# Changing a minibinder against a biotin/lipoyl-containing protein

The target is a biotin/lipoyl-containing protein from Achromobacter, or possibly one domain of it.

Target sequence: MDIEVVMPAIGAGTTQGKILQWLKQSGDAVKAGDILAEIETDKAVIELEALDSGVLHRIHVPAGDTEVPVGDVIATLLSEGGAAAEAASPPPAPAAVPADAPAAH

Starting minibinder: SRRRRNRRNRRRAERILRKIRALYREFRRLFKKYKGDPRAQRLVFEYIISKINAAARQGGGLPRKFRRRIIIMAFYVKFLVRKKLAQQ

Computed backbone of the complex, before any changes:
Amino acid sequence: MDIEVVMPAIGAGTTQGKILQWLKQSGDAVKAGDILAEIETDKAVIELEALDSGVLHRIHVPAGDTEVPVGDVIATLLSEGGAAAEAASPPPAPAAVPADAPAAH
Amino acid sequence: SRRRRNRRNRRRAERILRKIRALYREFRRLFKKYKGDPRAQRLVFEYIISKINAAARQGGGLPRKFRRRIIIMAFYVKFLVRKKLAQQ
């Protein structure tokens, strides 16, 4: 399934960023936590970490001087489903919140 | 030693980062499960935000470079969670 990778918001007031460098290319295997790109914002240069494992399918915005609004799609990742989630399963759906249902606020 | 201490700090930071990423996957699962039930989806949202904040606080004692990664990841994941809620 396709997961959209978007230009990240890294702090209050960040509205856009530039992709300085892609560290993965289309077709590359990606594990959650791998660095996908170097992003420059008005606040900082950061490393964009993958949230999911899979294969980097398509880069929509190449590295360069293009300003990309926060939230715009910059790449697509083909996820292998649940395989990536195995090592970092959250605590079982929360002891403090009933299984699947928030019952009340 | 500094090398051993740095490895311990890195492992702790990575554990926190994995927890935050797992919370995002949990959010996506629960949010999809409650499609068509905005009240339940809002409660999932509030729960997940609270858990992300709690996980991020666990990094308070780490050296700055590890704290920075955790803060950025937490902010990014919370942004994605808010974006998803706003789109319905």

All structures here are computed, and every outcome is a prediction rather than a measurement.

## 1. R25G/R28K

Predicted binding is weaker with R25G/R28K. Both positions lie in binder helix 1. R25 only grazes the target around L51 and D52, and glycine gives up even that, while K28 keeps the salt bridge that R28 makes to target D52. The binder moves, and its helix 3 loses the R68 hydrogen bond to the target's V45 backbone and the I72 contact with target I46. Glycine may loosen helix 1, but the two changes cannot be separated. The starting sequence remains the working design.

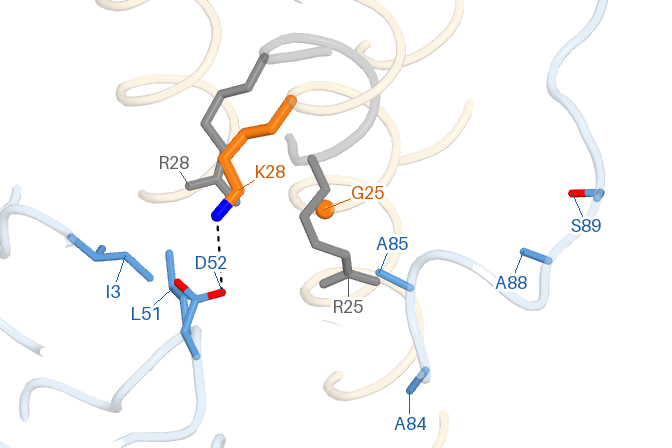
R25G/R28K near target I3, L51 and D52, with old side chains in gray, new ones in orange and target residues in blue. Each close-up shows one of several predicted models, with close polar atoms joined by dashes; some don't hold up in repeat predictions, and the text doesn't count them.

## 2. R68E/F75E

R68E/F75E, both in helix 3, leaves predicted binding about the same. R68 loses its hydrogen bond to the target's V45 backbone, and F75 its contact with the target loop A9, I10 and G11. Neither glutamate finds a lasting partner. As the binder resettles, F79 leaves target A9, but Y76 and F79 reach target V6, with Y76 hydrogen-bonding to its backbone. These gains may offset the losses. The changes are not kept.

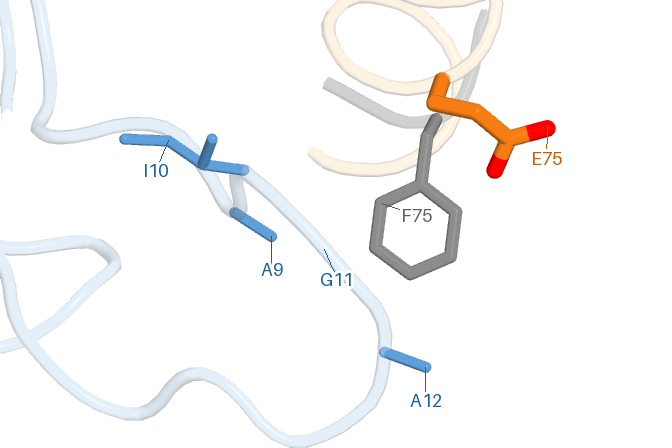
F75E beside target A9, I10, G11 and A12.

## 3. R21E/R25L

With R21E/R25L, predicted binding is much weaker. In the working design, R21 of helix 1 rests against target A32 and L51 and forms a salt bridge with E49, while R25 is peripheral. The variant cannot be placed reliably, so its contacts are unknown. A glutamate at 21 would plausibly be repelled by this acidic part of the target, though R25L may also contribute.

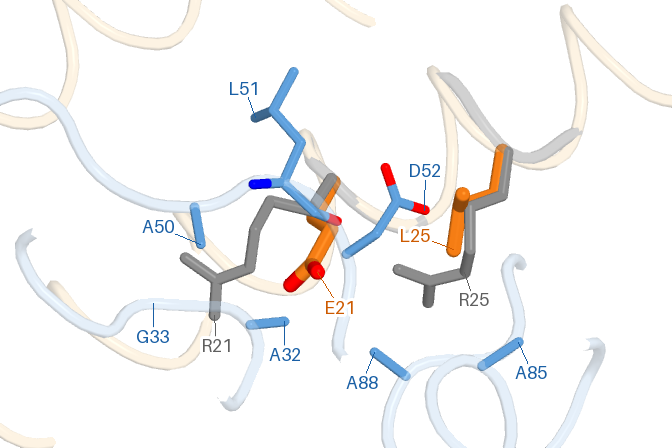
R21E/R25L laid onto the earlier pose, near target A32, L51 and D52.

## 4. R21E/L43Y

R21E/L43Y also gives much weaker predicted binding, again without a dependable model of the complex. L43, in helix 2, has no lasting contact with the target to lose. The change shared with variant 3 is R21E, which makes the long, positive side chain at 21 the likelier loss, although neither variant tests it alone.

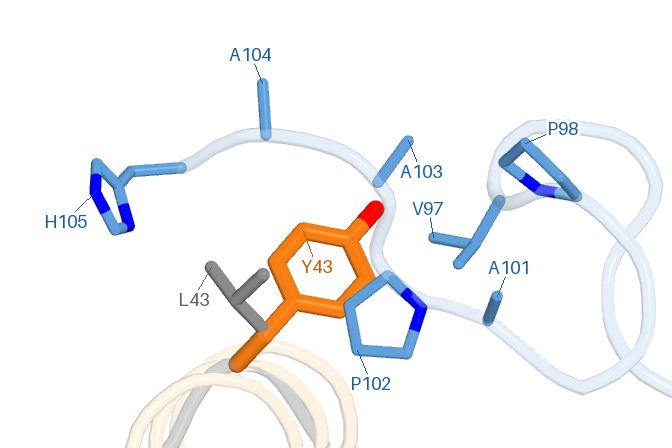
L43Y laid onto the earlier pose, near target V97, P98 and A101.

## 5. R69Y/L80T

Predicted binding is far weaker for R69Y/L80T, and the binder's position becomes uncertain. Both changes are in helix 3. Tyrosine cannot reproduce the salt bridge from R69 to target E49. L80 only brushes target V6 and L51, and threonine is shorter and less suited to a helix. The lost charge pair is a reasonable suspect, but either change could matter.

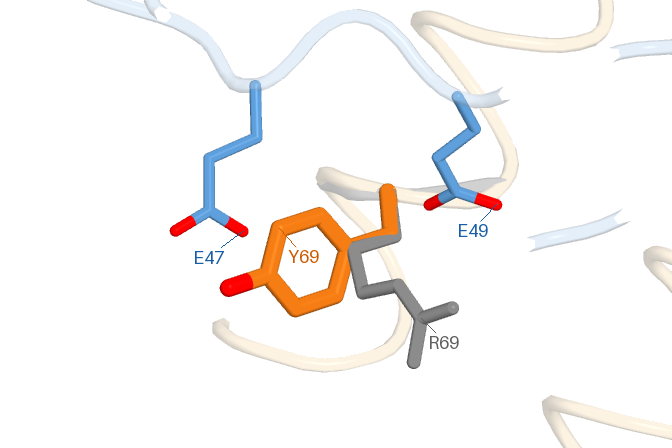
R69Y laid onto the earlier pose, beside target E47 and E49.

## 6. K51L/K83R

K51L/K83R makes predicted binding stronger. Binder position 51, in helix 2, stays clear of the target with either residue. In helix 3, K83 simply lies against target G71, whereas R83 hydrogen-bonds to its backbone. Arginine's guanidinium group suits an exposed backbone carbonyl, so this is the most direct explanation. However, the binder also moves, bringing its L23 against P91 in the target's tail, and neither change is isolated. This variant becomes the working design.

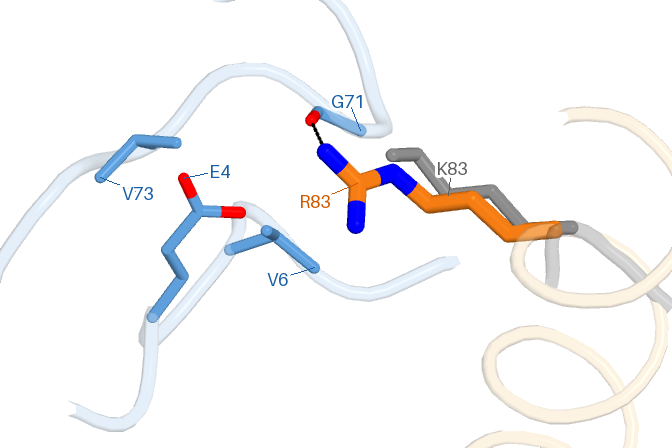
K83R among target E4, V6, G71 and V73.

## 7. R21Y/A22W

The helix 1 pair R21Y/A22W is predicted to bind much more weakly, and no trustworthy arrangement emerges. Tyrosine removes the charge R21 offers target E49 and puts a rigid ring where a flexible chain meets target A32 and L51. Tryptophan adds considerable bulk where A22 touches target P91. Since tyrosine is neutral, repulsion alone cannot account for all the losses involving position 21.

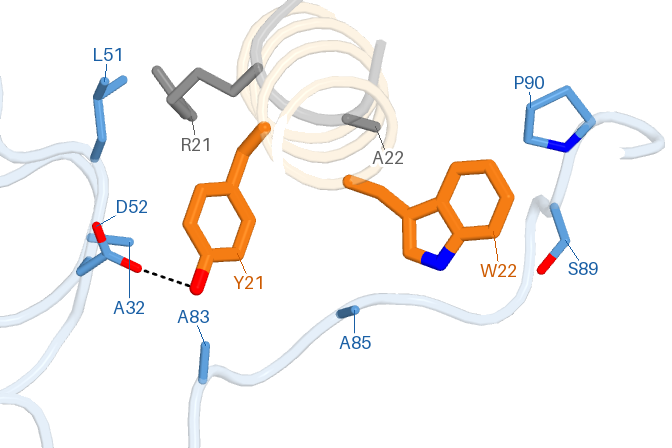
R21Y/A22W near target A32, L51, D52 and P90.

## 8. R69K/F79Y

Predicted binding is much weaker after R69K/F79Y, two conservative changes in helix 3. K69 still forms the salt bridge with target E49. Y79 keeps the contacts of F79 with target A9, V70 and G71 and adds a hydrogen bond to the G71 backbone. Only the contact between binder L23 and target P91 disappears. The contacts do not explain so large a drop, and an extra hydrogen bond is evidently no guarantee of a better prediction.

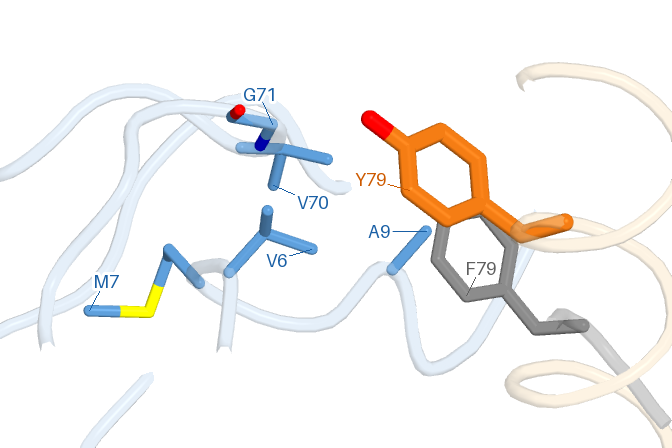
F79Y beside target V6, A9, V70 and G71.

## 9. E26R/Y76V

E26R/Y76V leads to far weaker predicted binding and an unresolved placement. E26, in helix 1, has no persistent target partner. Y76, in helix 3, spans the hydrophobic target residues P8, L48 and L51. Valine is probably too short to cover that surface, and its branching near the backbone is less favorable in a helix. A contribution from E26R cannot be excluded.

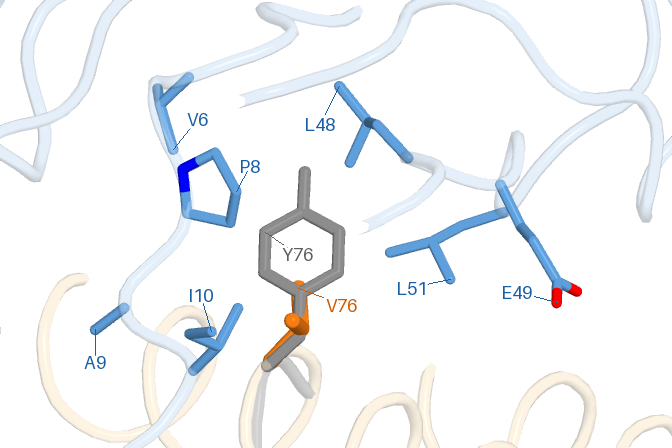
Y76V laid onto the earlier pose, facing target P8, L48 and L51.

## 10. Y24R/I72V

For Y24R/I72V, predicted binding is weaker. In helix 1, R24 preserves the tyrosine's contact with target L51 and adds a salt bridge to D52. In helix 3, I72 touches target I10 and I46, but the smaller valine reaches only I10. The lost hydrophobic contact may outweigh the new charge pair, or arginine may be a poorer neighbor for target L51 than a ring is.

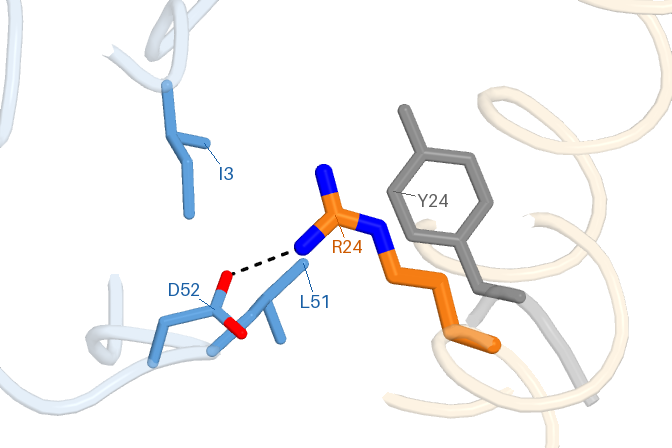
Y24R beside target I3, L51 and D52.

## 11. R69Q/I72L

R69Q/I72L makes predicted binding much weaker, leaving no reliable view of the interface. Glutamine can hydrogen-bond but lacks the charge R69 presents to target E49. Leucine matches isoleucine in size but branches differently, which may alter the fit against target I10 and I46. Both helix 3 positions also appear in earlier weakened variants, so neither can be singled out.

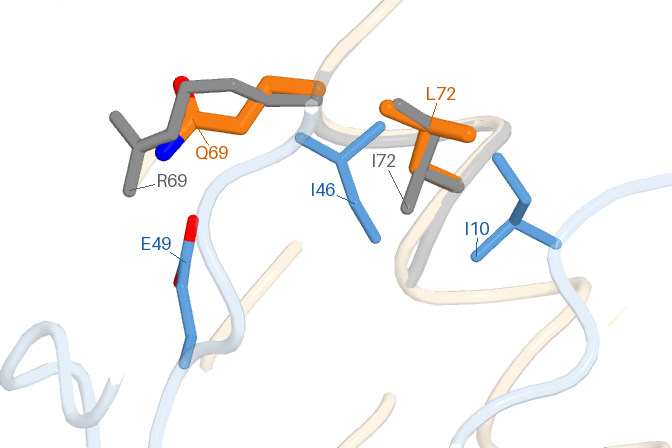
R69Q/I72L laid onto the earlier pose, near target I10, I46 and E49.

## 12. L23E/R28E

Predicted binding comes out weaker with L23E/R28E in helix 1. E23 loses the leucine's contact with target P91. At 28, the salt bridge to target D52 gives way to a close approach of two negative charges, and the binder changes position. Repulsion is a natural inference, although variant 1, with lysine here, shows that keeping a positive charge does not by itself protect a design.

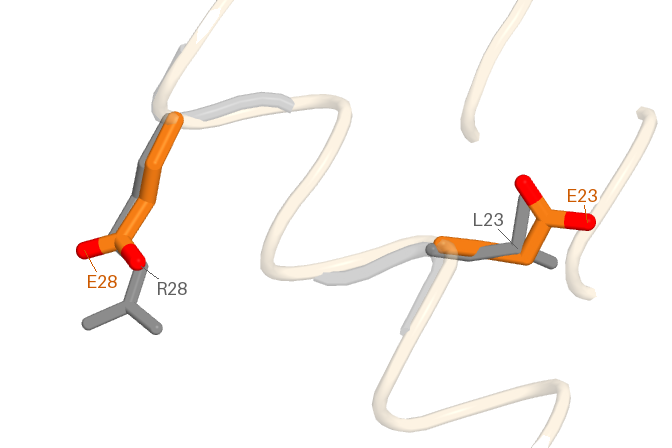
L23E/R28E with the old binder laid onto the new pose and no target residue near enough to draw.

## 13. Y47W/R69E

With Y47W/R69E, predicted binding is far weaker and the complex is poorly defined. Y47, in helix 2, lies against P94, A96 and V97 of the target's tail, and how tryptophan would sit there is unknown. R69E puts a negative charge opposite target E49. Tyrosine, lysine, glutamine and glutamate at 69 all accompany large losses, suggesting a need for arginine's particular reach and geometry as well as its charge.

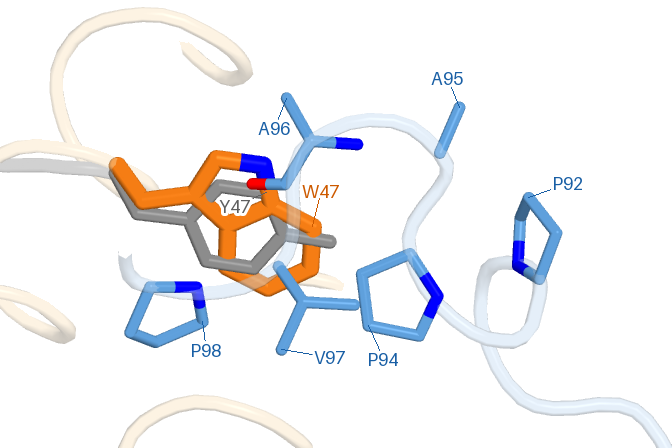
Y47W laid onto the earlier pose, along the target's tail from P92 to P98.

## 14. N6F/Y24H

Predicted binding is stronger with N6F/Y24H. Both changes are in helix 1, where position 6 makes no lasting target contact before or after. Y24 sits against target L51, and the smaller histidine only skims it. The contacts do not explain the gain, and neither change can claim it alone. Both join the working design.

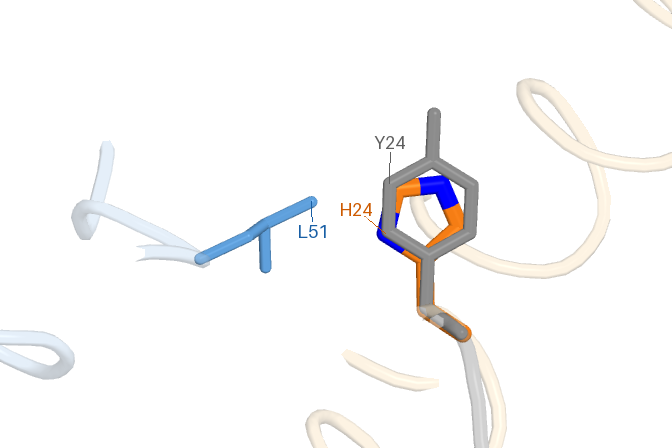
Y24H beside target L51.

## 15. E26N/L30M

E26N/L30M gives much weaker predicted binding. In the working design these helix 1 residues lightly touch the target's tail, E26 at A93 and P94 and L30 at A96. In the repositioned variant, N26 and M30 both meet target P91, and binder Y47 meets P92. The new contacts do not account for the drop. The tail is rich in alanine and proline and probably flexible, so contacts with it may be worth little.

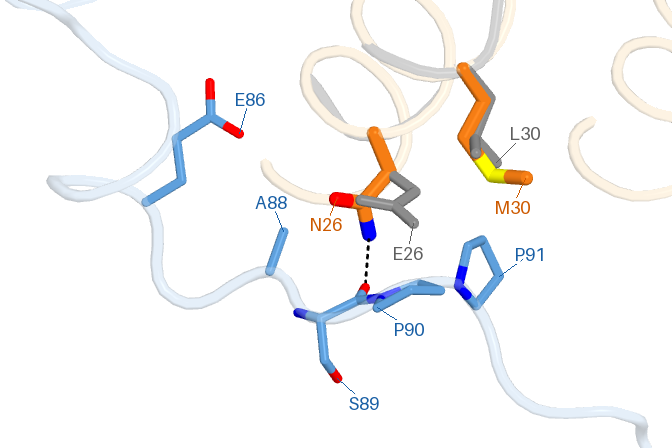
E26N/L30M with the old binder laid onto the new pose, near target S89, P90 and P91.

## 16. R25E/F79Y

The variant R25E/F79Y has weaker predicted binding. E25 loses the arginine's light contact with target L51 and D52 and brings negative charge to an acidic neighborhood. Y79 keeps the contacts with target A9, V70 and G71, this time without the hydrogen bond, and binder F75 gains target A12. Both variants carrying F79Y lose ground, as do all those replacing R25, so either change may be responsible.

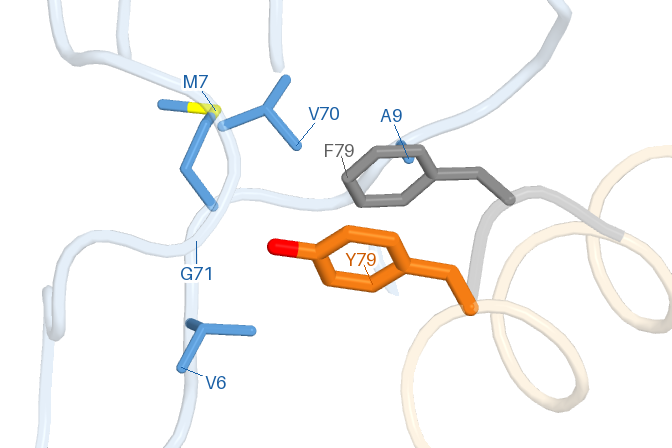
F79Y near target V6, M7, A9, V70 and G71.

## 17. Y47F/L80W

Y47F/L80W yields stronger predicted binding. In helix 2, F47 gives up the tyrosine's contact with target A96. In helix 3, where L80 only grazes the target, W80 lies against V6 and hydrogen-bonds to the E4 backbone. Tryptophan offers both a broad nonpolar face and an NH donor, which suits this target strand and plausibly drives the gain, though it is not tested alone.

The binder also resettles, with H24 against target L51, R25 against D52 and R28 against I3. I72 leaves target I10, and R21 loses its salt bridge to E49, so that bridge appears dispensable. Both changes are carried into the working design.

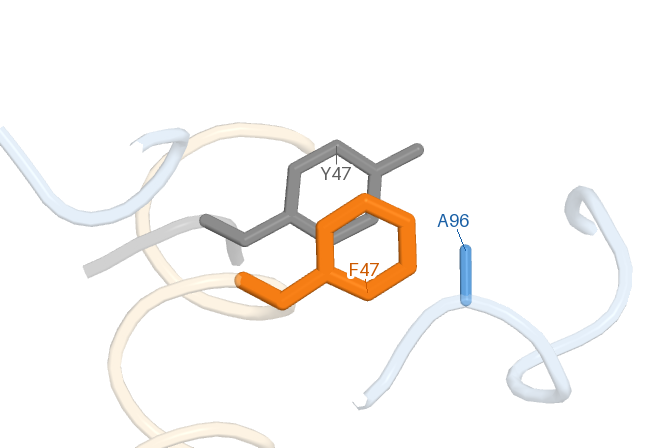
Y47F beside target A96.

## 18. R18H/R21E

Predicted binding is much weaker for R18H/R21E, with no dependable placement. R18, in helix 1, has no stable target contact. R21 now lacks its salt bridge but still rests on target A32 and L51. Its value may therefore lie in that fit, together with a positive charge near an acidic surface, and glutamate would disturb both. The working design stays as it is.

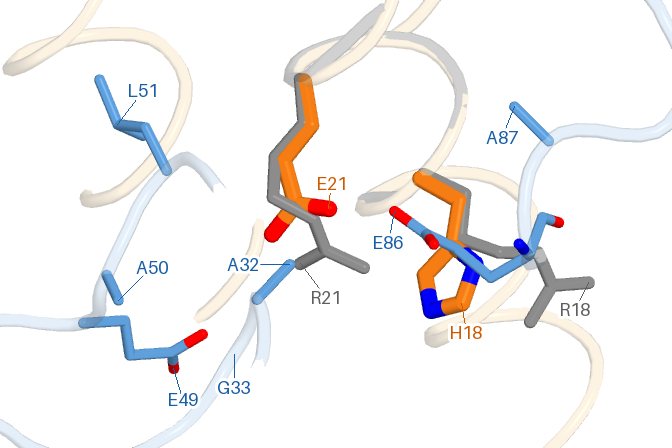
R18H/R21E laid onto the earlier pose, near target A32, E49 and L51.

## The final design

The best design is variant 17, which carries N6F/Y24H/Y47F/K51L/L80W/K83R. Its modelled interface is confident, and its predicted binding is much stronger than that of the starting design.

Final sequence: SRRRRFRRNRRRAERILRKIRALHREFRRLFKKYKGDPRAQRLVFEFIISLINAAARQGGGLPRKFRRRIIIMAFYVKFWVRRKLAQQ

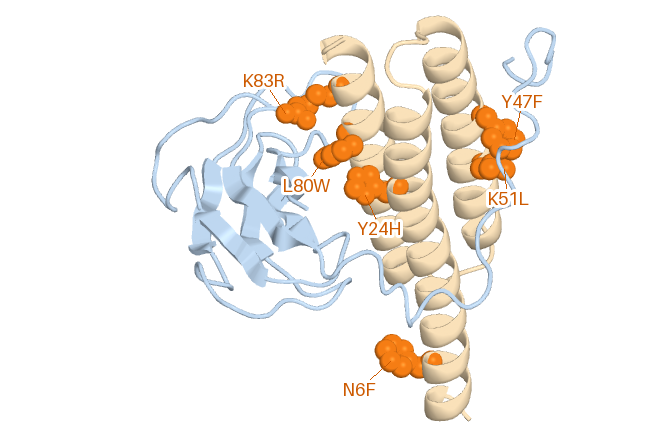
The whole final complex, with the target in pale blue, the binder in pale orange and side chains that differ from the start as orange spheres.

## What this target wants

The predictions favor a hydrophobic face on helix 3, supported by helix 1 and bordered by arginines. Because changes come in pairs, preferences at single positions remain inferences.

At the center, binder Y76 covers target V6, P8, L48 and L51 and hydrogen-bonds to the V6 backbone, so a large aromatic appears to belong here. Binder M73, V77 and H24 also surround target L51, I72 meets I46, and F79 lies against V6, A9, V70 and G71. Near the end of helix 3, the favored pair is W80, which reaches target V6 and the E4 backbone, and R83, which forms a salt bridge with E4 and a hydrogen bond to the G71 backbone.

Along the acidic border, the predictions favor arginine at binder 69 for target E49, at 28 for D52, at 25 near D52 and E86, and at 21 over A32 and L51. Binder R68 and F75 touch the target but seem more tolerant, since replacing both leaves predicted binding about level.

The predictions argue against acidic residues at 21, 25, 28 or 69, and against even lysine at 69. They also discourage shrinking Y76, shortening or reshaping I72, and adding a hydroxyl to F79. Extra contacts with the target's tail are no dependable sign of stronger predicted binding.